# Minibinder design against a LexA repressor DNA-binding domain-containing protein

The target is a LexA repressor DNA-binding domain-containing protein, or possibly one domain of it.

Target sequence: MKNNNPRPVAQRCEVFQNVFDILLFAGHATKPFTSHDIQECVMDASINTIQNYLADLKERGYIEKDSNRTYVATQFTKDLLNVEGKIKP

Starting minibinder: SRIERILKHVNGPDREDILALKEGLLPLIASSSKPDEEEVKKIVDSIFGVDAEERVKLVYEFVNFIKEDN

All structures and binding outcomes here are predictions from a model, and none comes from an experiment.

1. K to Y at position 22, in binder helix 2, is predicted to be beneficial. The lysine lies against target F16, Q17 and F20 and forms a salt bridge with D21. Tyrosine keeps only the two phenylalanines, while binder R2 gains hydrogen bonds to target N18 and the Q17 backbone. An aromatic ring probably suits this patch well enough to outweigh the lost salt bridge. This variant becomes the current lead.

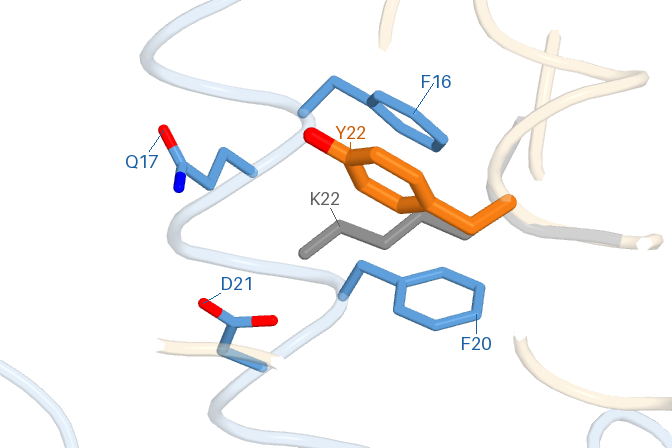
K (gray) to Y (orange) at position 22, with target F16, Q17, F20 and D21 in blue. These views use one predicted model apiece and draw its polar contacts as dashes; the text goes by what most predictions agree on, which may be fewer bonds.

2. K to F at position 67, in helix 4, leaves computed binding about the same. Both side chains rest against target R12. Small packing gains appear elsewhere, but binder A30 loses its backbone hydrogen bond to that arginine. The ring seems to offer no net advantage, and the current lead keeps lysine.

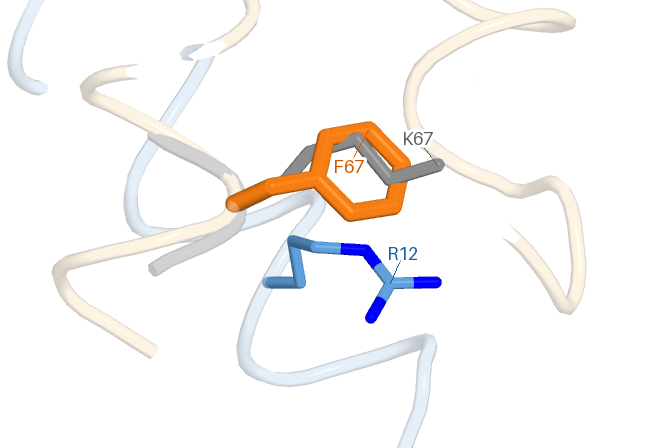
K to F at position 67, beside target R12.

3. With I to R at position 29, in helix 2, computed binding goes down sharply. Isoleucine sits against target R12 and F16, and its backbone hydrogen-bonds to R12. The model cannot place the variant reliably, so its contacts are unknown. A positive charge is plausibly unwelcome in a nonpolar site beside an arginine. The edit is dropped.

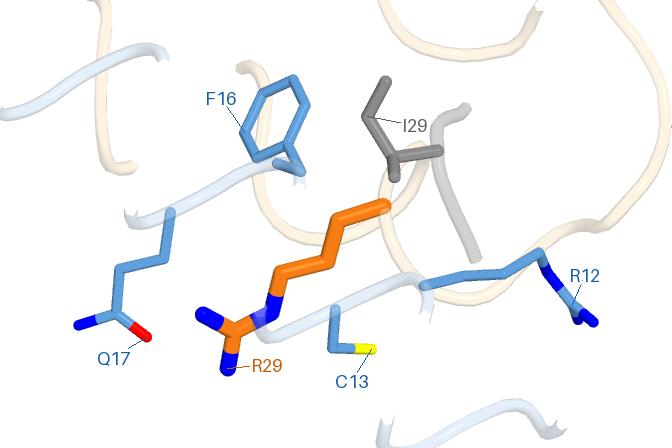
I to R at position 29, with target R12, C13, F16 and Q17.

4. L to M at position 58, in helix 4, is predicted to be neutral. Methionine meets target F76, D79 and L80 just as leucine does, which suggests that a flexible nonpolar chain of similar size can fill the same space. Leucine stays.

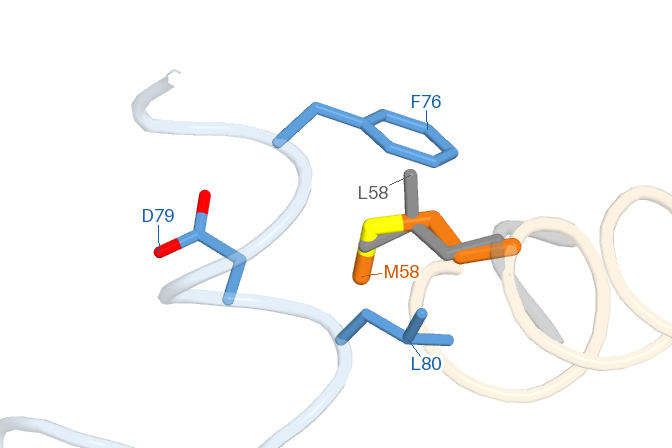
L to M at position 58, with target F76, D79 and L80.

5. L to F at position 58 makes the design less likely to bind, by the model. The ring still touches target F76, D79 and L80, and only a distant packing contact, from binder R2 to target N18, disappears. Since methionine is tolerated, phenylalanine may be too bulky or rigid, though the contacts do not show this. The current lead is unchanged.

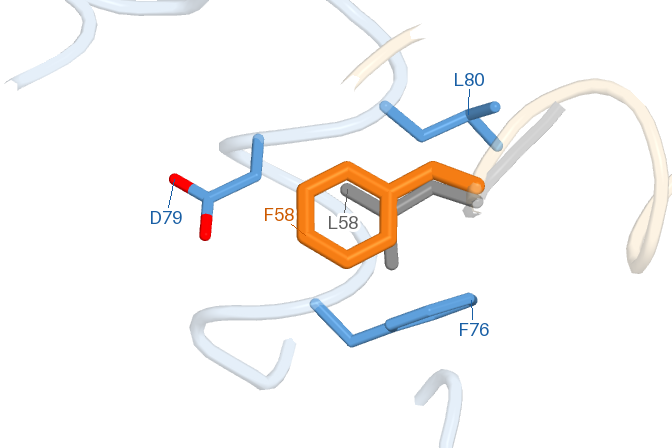
L to F at position 58, next to target F76, D79 and L80.

6. After L to M at position 26, in helix 2, computed binding holds steady. Either residue lies against target C13 and F16, so the two appear to supply equivalent nonpolar surface. The edit is not carried forward.

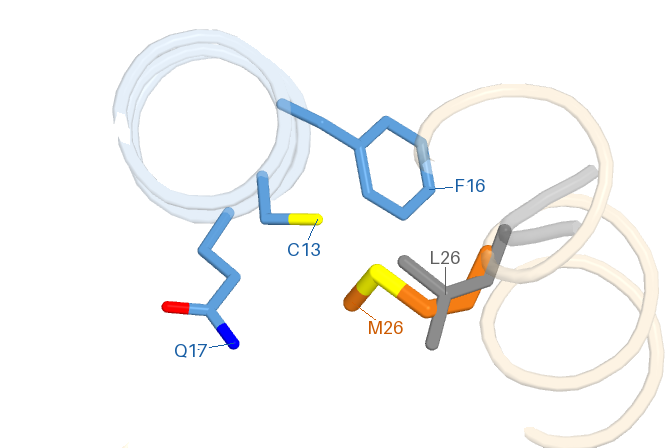
L to M at position 26, with target C13, F16 and Q17.

7. I to L at position 18, in helix 2, has little effect on predicted binding. The side chain stays on target L24 and exchanges target F20 for L81. This looks like an even trade of hydrophobic partners, and the current lead retains isoleucine.

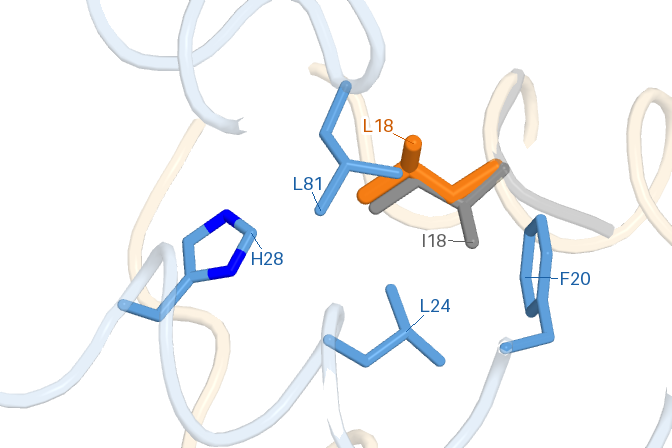
I to L at position 18, among target F20, L24, H28 and L81.

8. With F to L at position 48, in the loop before helix 4, computed binding goes up. Phenylalanine touches the polar target residue N82, whereas leucine meets I87, K88 and P89 at the end of the target chain. Binder V50 and A52 join in, reaching target P89 and I87 respectively, while binder R55 lets go of N82. The smaller side chain may allow the target's tail to settle along the loop. This variant, which also carries Y22, becomes the current lead.

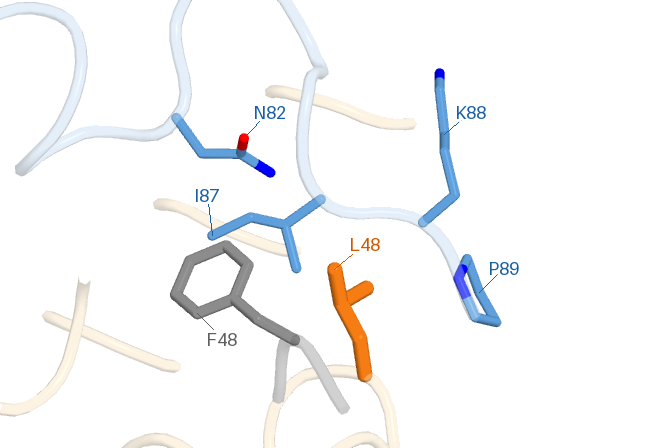
F to L at position 48, with target N82, I87, K88 and P89.

9. F to K at position 65, in helix 4, is predicted to be deleterious. The ring nestles among target L57, R60 and Y62, but lysine reaches only R60, itself positively charged. Binder E68 loses its salt bridge to R60, and binder D69 takes it over while coming near the like-charged target D56. Lost hydrophobic packing is the likely cost, and phenylalanine stays.

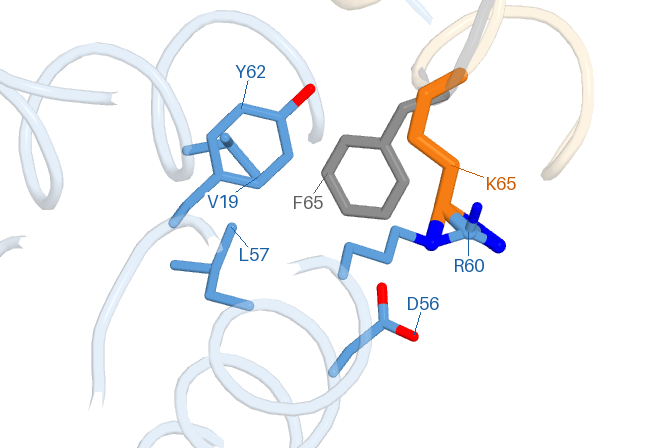
F to K at position 65, with target V19, D56, L57, R60 and Y62.

10. V to F at position 10, in the loop after helix 1, sends computed binding down. Valine touches target H28, and phenylalanine adds target F25. Elsewhere, however, binder L48 separates from target P89 and binder A52 from target I87. The looser hold on the tail may outweigh the local gain. The edit is set aside.

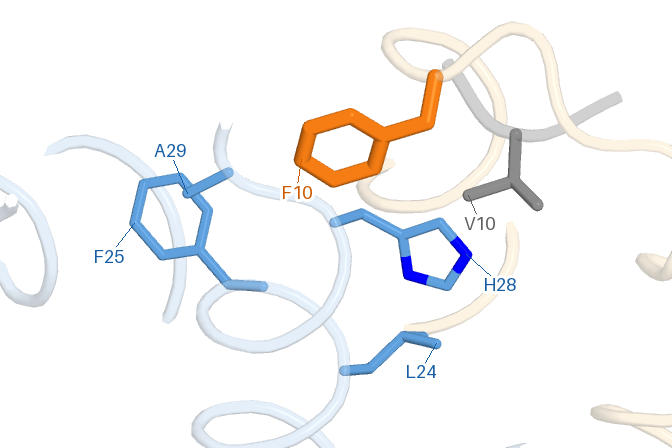
V to F at position 10, near target L24, F25, H28 and A29.

11. L to E at position 58 yields a variant that the model finds less likely to bind. Glutamate keeps target F76 and D79 but loses L80, and it brings a negative charge close to D79. Repulsion and poorer nonpolar packing probably both contribute, consistent with the tolerance for methionine. The current lead keeps leucine.

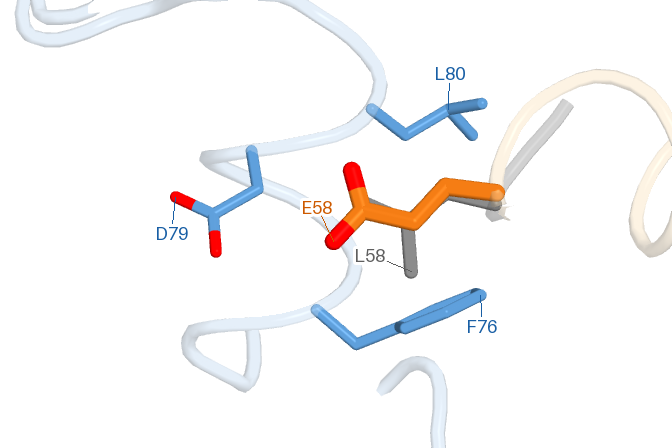
L to E at position 58, alongside target F76, D79 and L80.

12. R to F at position 55, in helix 4, is predicted to be strongly deleterious. In the current lead, arginine hydrogen-bonds to the backbone of target L80 and leans on target I87. Phenylalanine cannot make that bond and only touches L80. The binder also shifts on the target, and its helix 1 loses contacts with target F20, L24 and C41. The arginine may therefore help set the binder's orientation, and it is retained.

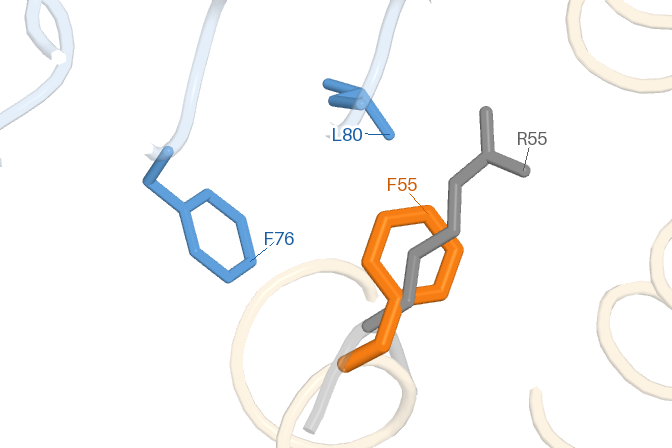
R to F at position 55, with target F76 and L80 and the old binder overlaid on the new pose.

13. K to L at position 67 leaves the design about as likely to bind, by the model. Leucine removes a positive charge near target R12 but also gives up the packing there, touching target N5 instead. The backbone of binder S31, S32 and S33 gains hydrogen bonds to N5, while binder A52 loses target I87. These changes seem to cancel, and the edit is not adopted.

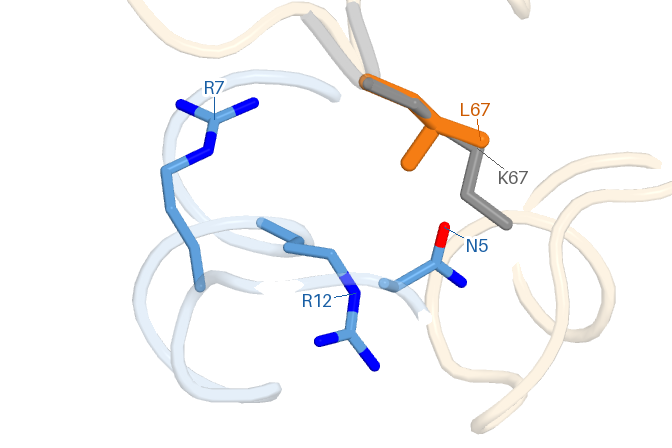
K to L at position 67, with target N5, R7 and R12.

14. E to D at position 61, in helix 4, is neutral in the prediction. Glutamate only grazes target R60, Y62 and F76, and aspartate still brushes R60 and Y62. Shortening such a peripheral side chain while keeping its charge presumably matters little. The current lead stands.

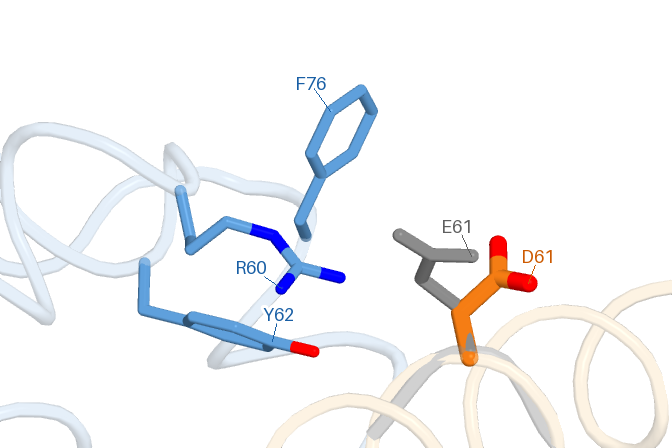
E to D at position 61, near target R60, Y62 and F76.

15. With S to W at position 31, in the loop after helix 2, computed binding goes down steeply. Both residues hydrogen-bond to target R12 through their backbone, so the local contacts do not explain the drop. Farther away, binder L48 and A52 both lose target I87. The loop may accommodate a large ring poorly, and serine stays.

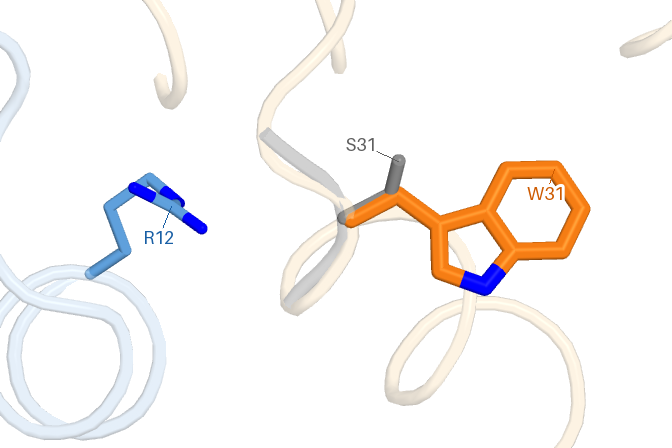
S to W at position 31, beside target R12.

16. K to I at position 67 is predicted to be deleterious. Isoleucine keeps the packing against target R12 without the like charge and adds a backbone hydrogen bond to target R7. Binder A30 loses its bond to R12, and binder L48 and A52 lose target P89 and I87 respectively. Because phenylalanine and leucine are neutral here, removing lysine is unlikely to be the cause. Isoleucine's branching close to the backbone may suit this helix end poorly. The edit is discarded.

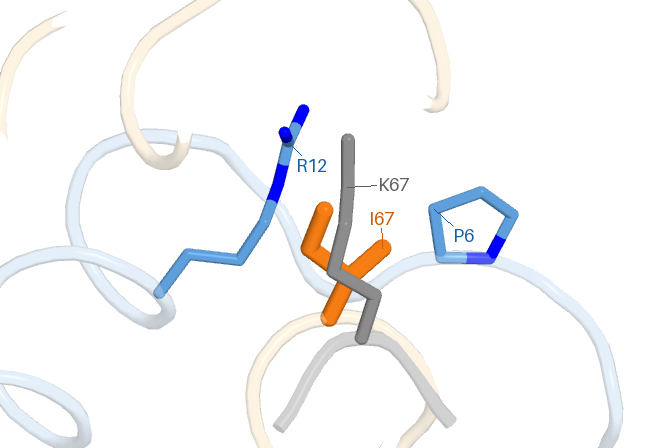
K to I at position 67, with target P6 and R12.

The best design overall is variant 8, which combines K to Y at position 22 with F to L at position 48. By the model, it is more likely to bind than the starting design, and its interface is predicted with confidence.

Final minibinder: SRIERILKHVNGPDREDILALYEGLLPLIASSSKPDEEEVKKIVDSILGVDAEERVKLVYEFVNFIKEDN

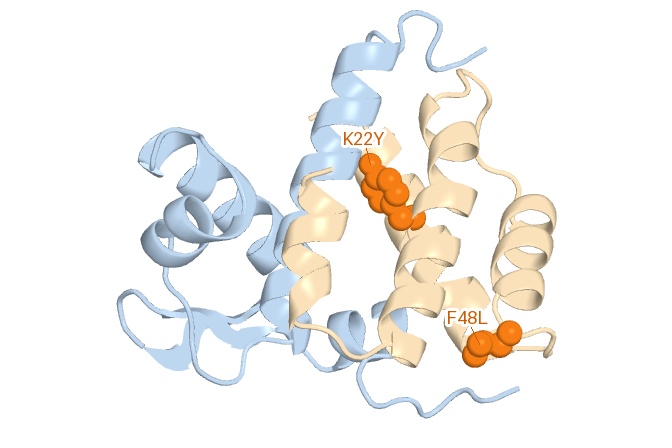
The final complex, with the target in pale blue, the binder in pale orange and the side chains that differ from the start as orange spheres.

The predictions favor a binder that covers the target's helices with nonpolar side chains. Binder I3, I6, L7, I18, L21, Y22, L25, L26 and I29 line the stretch formed by target F16, F20 and L24. Here tyrosine is preferred to lysine at position 22, while leucine at 18 and methionine at 26 are tolerated. Binder L58, V59, F62, F65 and I66 cover the adjoining surface around target V19, Y62, F76 and L80. Position 58 does best with leucine or methionine, and position 65 favors phenylalanine over lysine.

Around this core, the model favors leucine at binder position 48 against the target's tail, arginine at 55 bonded to the backbone of target L80, and a backbone at 29 to 31 that engages target R12. The edits it disfavors most are arginine at 29, tryptophan at 31 and phenylalanine at 55. The predictions also argue against glutamate at 58, phenylalanine at 10 or 58, and isoleucine at 67, even where such edits add local contacts.